Biochemist: How does a minibinder grip a helical surface where small alanines and larger nonpolar side chains lie among charged groups? That is the problem posed by this DUF2383 domain-containing protein from Streptomycetaceae.

The target sequence is: MLDNTNLRDLIRRWRATPESTAALFGEASDAIRATAATKERVLYPAVREADPSRAGLVDSVIAQNRRIEGFLSVAERLGPHGIGFQDEAQEAAAATDGLLVHERRDILPALDRLSPEERERLDDDYRTAWVDVSTKLAATRATRDPRGNTGTPGTADASH

The starting binder, 67 residues long, is: SLTAREYIAMVKEEVRKGIQKQVEKYIKDNPGASKKEIKKFEKNVKETAGSLEKFPLKQYLEAVARE

Predicted structure:
């Protein structure tokens, strides 16, 4: 249970060896993307509102999300056996670890300013957004790869 | 309020409902899809969404605090 609810533990397993980096890339990439989208929709706006002095720190974390997604996109394009895949995937993993430290230190303390009622509303909003983001991401992946392959679509440009 | 187990159970049920909504949308968008294609789509969505159901805010904050 906790392993399924812990992004940190997933990233630790993912980056442990070259074999796990390749095997877990899809799962790790999906978890990182869904979590980032949910935080950006719900968590970070709540942090800005609760403590406007942290707006610059929130901007920094959002920029880091874009960098992480860049590494993931390159790794996805190369594929798990492509030259350079390991470097890009490991960059994404390291940057995500750094983001989680940054959030714990600089972002999440703003939540202490919320009343119990505001915190409960935030938790509800985050859960709702997370379900929406994750199920839509899963549907998009299933539509782009209807054969059930877990790899990155190498030639999806036919849709243009 | 809710225990950790009750919260996780609630999240899992909401994900199941979200998957159902996506399957219904797929059927509506693909009226010619066979039952086999629909079942494969549902299996793929469940597999991906199942790997993602672990990060509601409450569990995320607990995991970050442990590190």
């Amino acid at each position: 249970m906790l392993d399924n609810t812990n992004l940190r533990d997933l990233i630790r397993r993912w980056r442990a060896t070259p074999e796990s980096t390749a095997a877990l890339f899809g799962e790790a990439s999906d978890a990182i993307r869904a979590t980032a989208a949910t935080k950006e929709r719900v968590l970070y706006p709540a942090v800005r509102e609760a403590d406007p002095s942290r707006a610059g720190l929130v901007d920094s974390v959002i920029a880091q999300n874009r960098r992480i997604e860049g590494f993931l996109s390159v790794a996805e394009r190369l594929g798990p056996h492509g030259i350079g895949f390991q470097d890009e995937a490991q960059e994404a993993a390291a940057a995500t670890d750094g983001l989680l430290v940054h959030e714990r230190r600089d972002i999440l303390p703003a939540l202490d300013r919320l009343s119990p009622e505001e915190r409960e509303r935030l938790d509800d909003d985050y859960r709702t957004a997370w379900v929406d983001v994750s199920t839509k991401l899963a549907a998009t992946r299933a539509t782009r790869d209807p054969r059930g392959n877990t790899g990155t679509p190498g030639t999806a440009d036919a849709s243009h | 309020s809710l225990t950790a187990r009750e919260y996780i159970a609630m999240v899992k049920e909401e994900v199941r409902k979200g998957i159902q909504k996506q399957v219904e949308k797929y059927i509506k968008d693909n009226p010619g899809a066979s039952k086999k294609e629909i079942k494969k789509f549902e299996k793929n969505v469940k597999e991906t969404a199942g790997s993602l159901e672990k990060f509601p805010l409450k569990q995320y904050l607990e995991a970050v605090a442990r590190e």

Structural biologist: The structures and binding effects here may be plausible, but all are computed, not measured.

Biochemist: In the binder, Glu14 on helix 1 pairs with target Arg127 and touches Val131. On helix 2, Thr48 meets target Ala138 and Lys54 pairs with target Glu27. Evaluate E14D/T48D/K54S: better binder, worse, or equivalent?

Structural biologist: Worse, by prediction. Both aspartates keep the old partners, but Ser54 only grazes target Thr5 and Trp130. The lost salt bridge may matter, though no edit is isolated. The start remains our template, the best design so far.

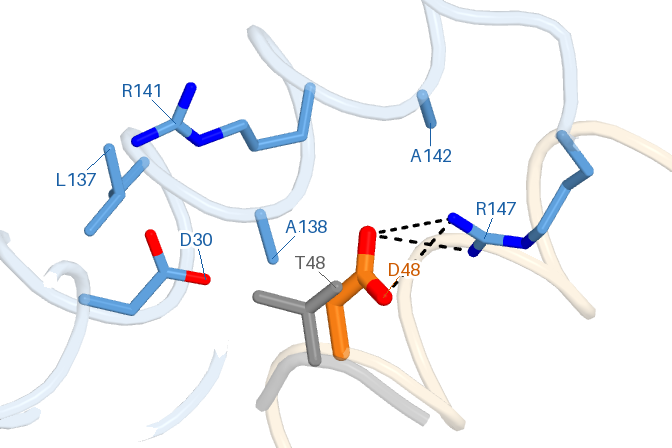
T48D near target Asp30, Leu137, Ala138, Arg141, Ala142 and Arg147, with the old side chain gray, the new orange and target residues blue. Throughout, dashed lines are the polar contacts of just the one model drawn; the text counts only contacts that most of the models share.

Biochemist: Binder Tyr7 rests on target Arg127, Phe41 covers target Ala139 and Ala142, and Ala49 grazes target Ala138. True or false: Y7F/F41L/A49L would cost some binding.

Structural biologist: True, the predicted loss is large. The binder cannot be placed reliably, so contacts offer no explanation.

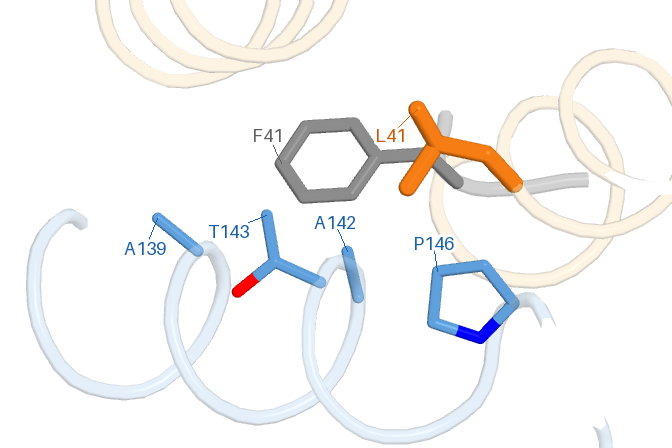
F41L with target Ala139, Ala142, Thr143 and Pro146.

Biochemist: True or false: relative to the template, F41Y alone, over those same two alanines, would favor binding.

Structural biologist: False; it is predicted to disfavor binding. Tyr41 keeps target Ala142, but both it and binder Val45 lose Ala139. The hydroxyl probably suits this nonpolar patch poorly.

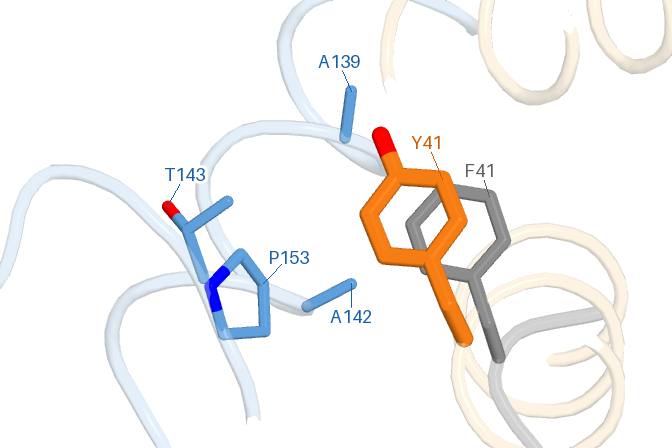
F41Y with target Ala139, Ala142, Thr143 and Pro153.

Biochemist: Binder Leu52, on helix 2, lies against target Asp30, Ala31 and Ser134. Would you expect L52I to help engagement?

Structural biologist: No, I would expect it to hinder. Ile52 trades target Ala31 for Trp130. Branching nearer the backbone may fit less well between the target's helices.

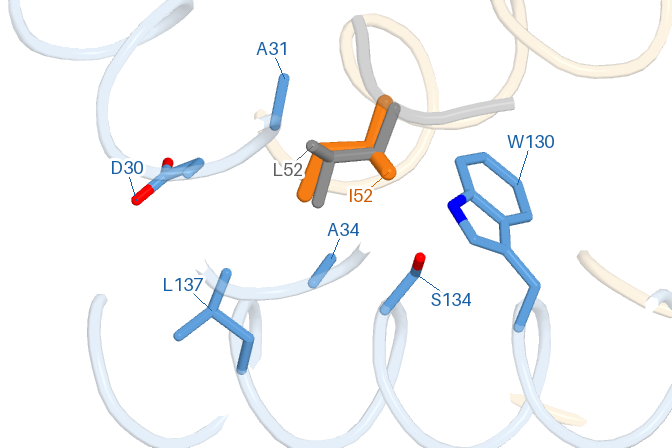
L52I with target Asp30, Ala31, Ala34, Trp130, Ser134 and Leu137.

Biochemist: Binder Asn44, on helix 2, skims target Ala142 and loop residues Pro146, Arg147 and Gly148. What would you anticipate from N44D?

Structural biologist: A predicted improvement, so it enters the template. Asp44 only brushes target Ala142 and Pro146, which explains little. Attraction to the target's nearby Arg147 is one possibility.

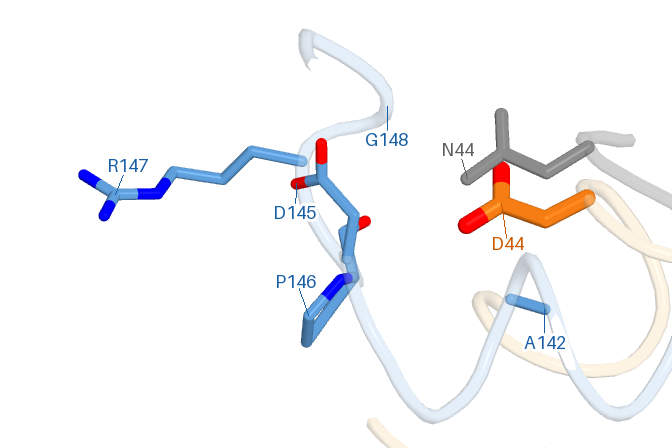
N44D with target Ala142, Asp145, Pro146, Arg147 and Gly148.

Biochemist: Binder Glu14 has that salt bridge to target Arg127, beside Val131. Is E14K better, worse, or equivalent?

Structural biologist: Worse, as modelled. The binder shifts, and Lys14 keeps target Val131 and hydrogen-bonds to Thr128. That probably cannot repay replacing a salt bridge with like charges.

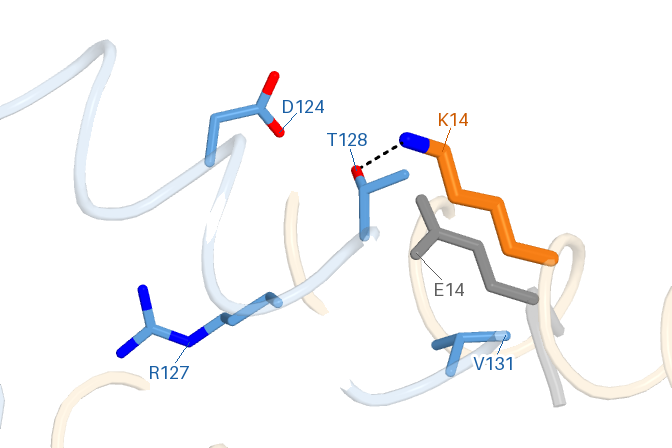
E14K with target Asp124, Arg127, Thr128 and Val131.

Biochemist: Back to binder Phe41, on helix 2 over target Ala139 and Ala142. True or false: F41I would cost binding.

Structural biologist: True, and the computed cost is large. The pose moves, Ile41 meets target Ala142 and Thr143, and binder Gln59 reaches target Met1. Like tyrosine, isoleucine loses target Ala139, suggesting that a plain phenyl ring covers this patch best.

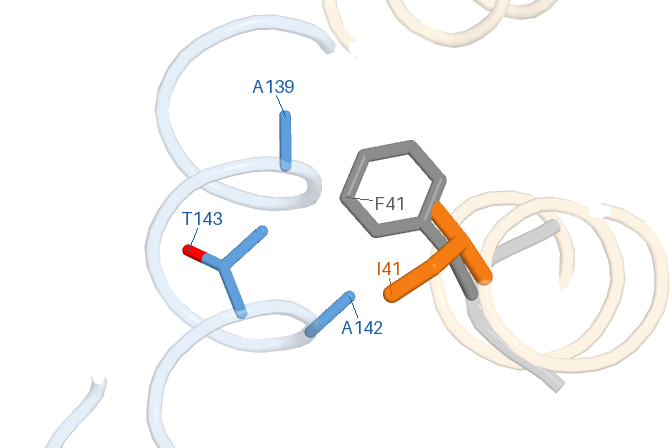
F41I with target Ala139, Ala142 and Thr143.

Biochemist: Binder Gln59, late in helix 2, hardly reaches target Asn6. True or false: Q59P would favor binding over the template.

Structural biologist: True, by prediction, and it is carried forward. Pro59 rests on target Thr5, binder Tyr7 and Pro56 gain target Met1, and binder Phe55 gains target Glu27. Proline often disrupts helices, but here its rigidity may settle this segment against the target's amino terminus.

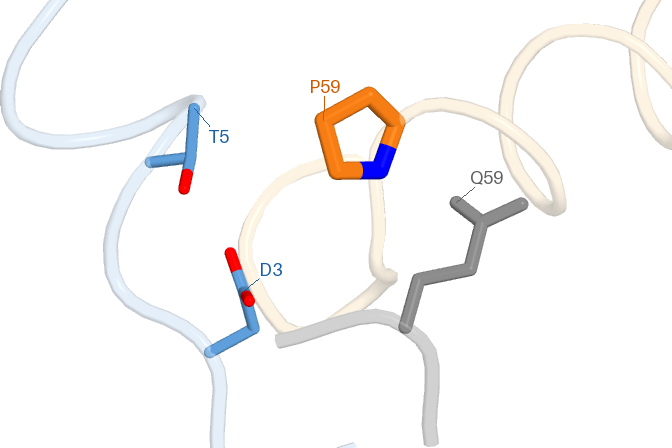
Q59P with target Asp3 and Thr5, the old binder overlaid on the new pose.

Biochemist: Binder Tyr7 now touches target Met1 and Arg127 and hydrogen-bonds to Asp123. Binder Asp44 leans on target Arg147, while Ala65 has no stable partner. Should Y7F/D44N/A65E help?

Structural biologist: No, it is expected to hinder engagement. In a shifted pose, Phe7 touches target Asp123 and Arg127 without the hydrogen bond, Asn44 grazes target Ala142, and Glu65 stays unengaged. Binder Thr48 and Leu57 lose hydrogen bonds to target Arg147 and Asn6, respectively. Those losses may contribute, but no single edit can be blamed.

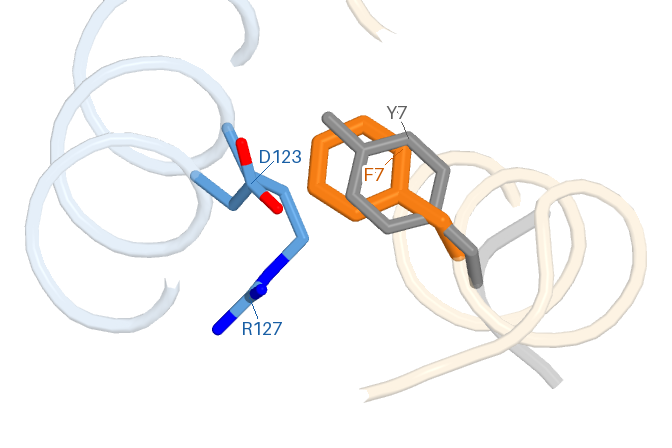
Y7F with target Asp123 and Arg127, the old binder overlaid on the new pose.

Biochemist: Binder Gly18, on helix 1, just brushes target Thr135. What do you anticipate from G18S?

Structural biologist: A predicted decline. Ser18 hydrogen-bonds to that threonine, but binder Tyr7 and Pro56 lose target Met1, and Phe55 loses target Glu27. Even a small side chain here may disturb the fit elsewhere.

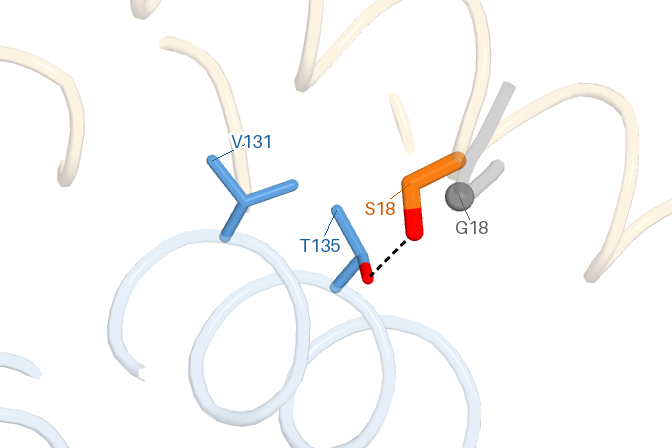
G18S with target Val131 and Thr135.

Biochemist: Binder Phe55 nestles among target Asn6, Leu7, Leu10, Glu27, Ala31 and Trp130. Binder Lys40 skims the target's loop from Pro146 to Asn149, and Pro59 meets target Thr5. Evaluate K40R/F55L/P59D.

Structural biologist: A far worse binder, by prediction. Arg40 touches target Gly148, Asp59 meets target Asn6 and Leu7, and Leu55 reaches only target Thr5 and Asn6. Binder Lys54 also loses its salt bridge. Vacating the ring's pocket is a likely cause, though this round also removes the helpful proline.

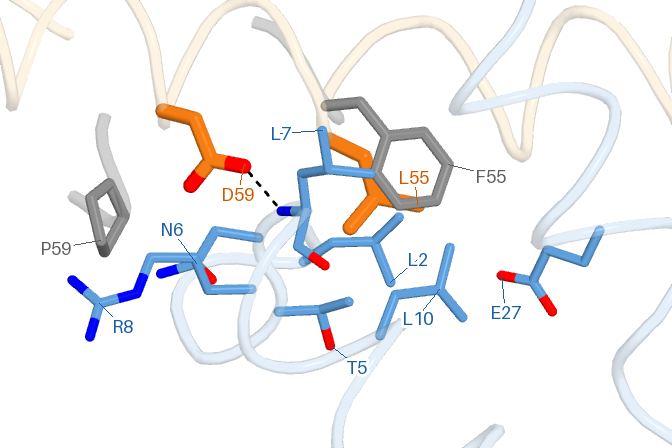
F55L/P59D with target Leu2, Thr5, Asn6, Leu7, Arg8, Leu10 and Glu27.

Biochemist: True or false: L52G, removing the binder side chain against target Asp30, Ala31 and Ser134, would cost binding.

Structural biologist: True, a loss is predicted. Gly52 holds no lasting contact, and the binder shifts, bringing Phe55 against target Tyr126 and Arg127 and parting Lys54 from target Glu27. Leucine's shape seems to help seat the helix.

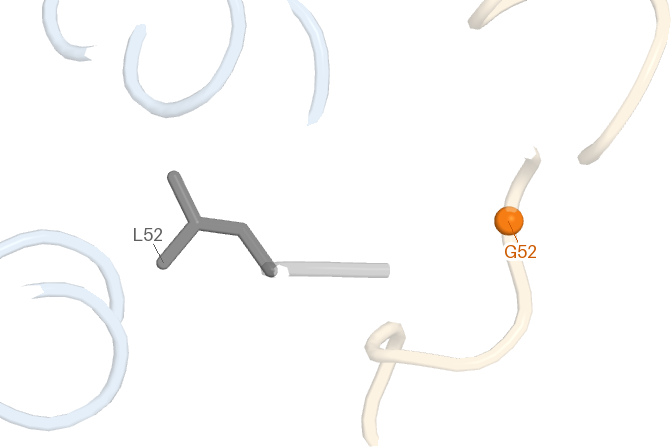
L52G, the old binder overlaid on the new pose, with no target residue close enough to draw.

Biochemist: Binder Val15, on helix 1, touches target Val131, Asp44 touches target Arg147, and Pro56 touches target Met1 and Trp130. True or false: V15F/D44N/P56H would favor binding.

Structural biologist: True, as computed, and all three enter the template. Phe15 spans target Trp130, Val131, Ser134 and Thr135. Asn44 meets target Ala142 and hydrogen-bonds to the backbone of Pro146, while His56 keeps proline's partners. Binder Lys40 also settles onto the target's loop. The ring's wider coverage plausibly helps, but the credit cannot be divided.

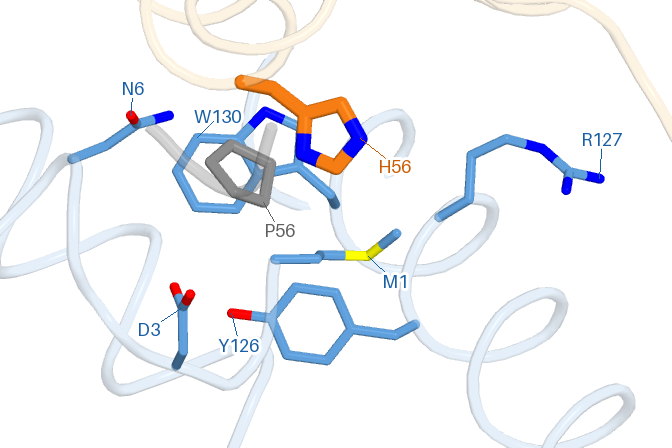
P56H with target Met1, Asp3, Asn6, Tyr126, Arg127 and Trp130.

Biochemist: Binder Thr48 sits on target Ala138. Would you expect T48V to help?

Structural biologist: No, modelled engagement seems unaffected, so the template stays. Val48 keeps that alanine and adds target Arg141, while binder Lys40 loses packing against the loop. The threonine hydroxyl appears dispensable.

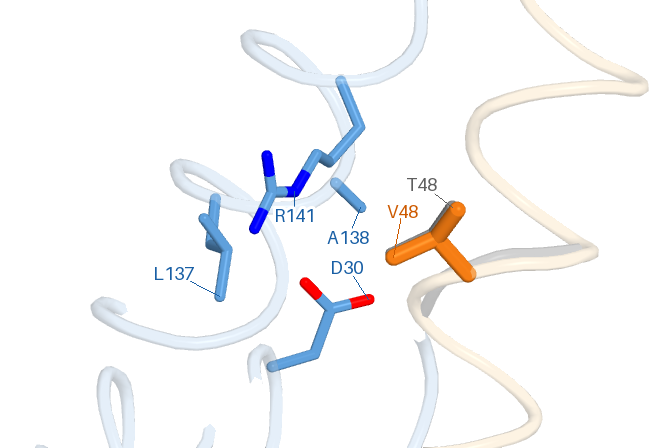
T48V with target Asp30, Leu137, Ala138 and Arg141.

Biochemist: Binder Ile19 grazes target Thr135, Leu52 now contacts target Asp30, Ala34, Trp130 and Ser134, and Phe55 fills its pocket. What would you anticipate from I19K/L52F/F55T?

Structural biologist: A steep predicted decline. Lys19 remains marginal and Phe52 adds target Leu137, though it loses a backbone hydrogen bond to Trp130. Thr55 retains only a backbone hydrogen bond to target Asn6. The emptied pocket is again my suspect, without being isolated.

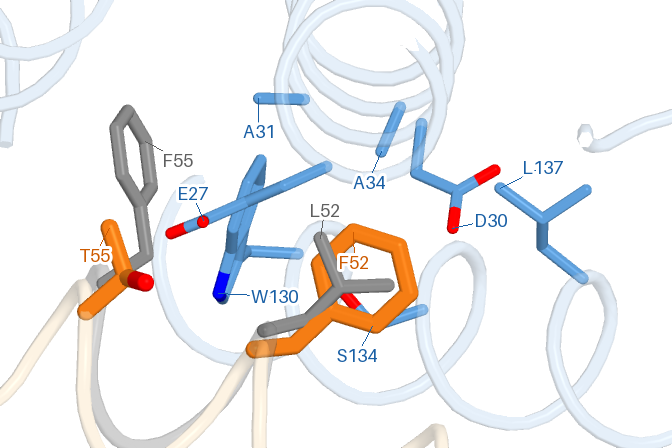
L52F/F55T with target Glu27, Asp30, Ala31, Ala34, Trp130, Ser134 and Leu137.

Biochemist: Binder Phe15 covers target Trp130, Val131, Ser134 and Thr135. Is F15M better, worse, or equivalent?

Structural biologist: Far worse, by prediction. Met15 keeps only target Val131 and Thr135, the pose changes, and binder Leu52 loses its packing against target Trp130. Methionine, like valine, covers less of this helix, so the broad ring probably matters.

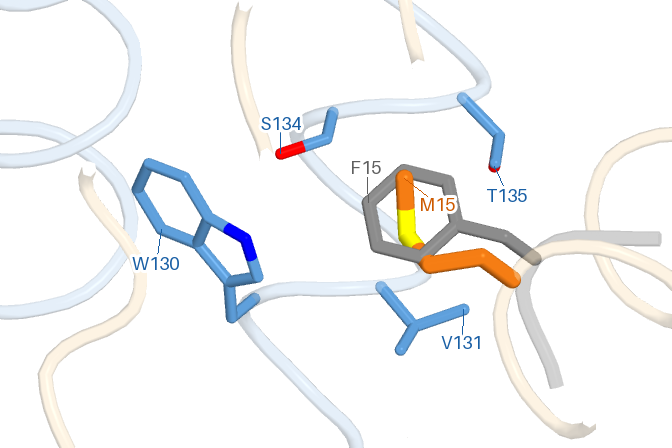
F15M with target Trp130, Val131, Ser134 and Thr135.

Biochemist: Binder Ser51, on helix 2, scarcely reaches target Glu27. True or false: S51Y would cost binding.

Structural biologist: False; predicted binding is retained, and the template is unchanged. Tyr51 lies against target Glu27 and Asp30, hydrogen-bonding to the latter. Displacing water from those acids may cancel the gain.

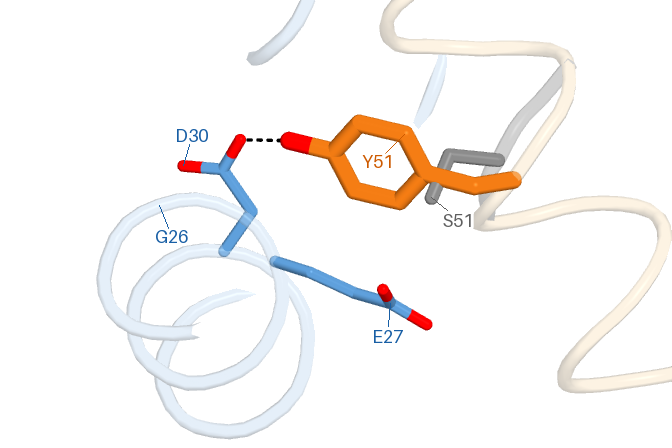
S51Y with target Gly26, Glu27 and Asp30.

Biochemist: Which design comes out best overall?

Structural biologist: The one carrying V15F/P56H/Q59P, with position 44 back to asparagine. It is predicted to bind far better than the start, with a confidently modelled interface.

Its sequence is: SLTAREYIAMVKEEFRKGIQKQVEKYIKDNPGASKKEIKKFEKNVKETAGSLEKFHLKPYLEAVARE

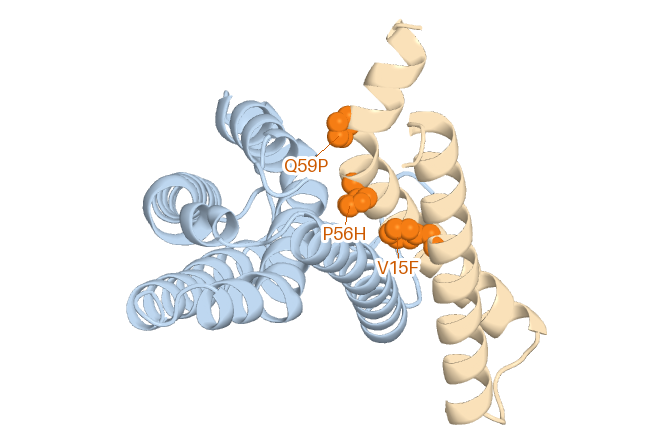
The whole final complex, with the target pale blue, the binder pale orange and side chains that differ from the start as orange spheres.

Biochemist: So what does this target want from a binder?

Structural biologist: The predictions favor well-fitted nonpolar anchors: Phe15 across target Trp130 to Thr135, Phe41 over target Ala139 and Ala142, and Leu52 between target Asp30 and Ser134. Phe55, among target Leu7, Leu10, Ala31 and Trp130, probably belongs with them, though it is never edited alone. They also favor binder Glu14 opposite target Arg127, with glycine at binder position 18 and proline at 59. Binder positions 48 and 51 tolerate valine and tyrosine, respectively.

They argue against shrinking or reshaping the anchors, adding a hydroxyl at binder position 41, or reversing the charge at 14. An extra hydrogen bond is no assurance of a predicted gain, especially when it costs packing elsewhere.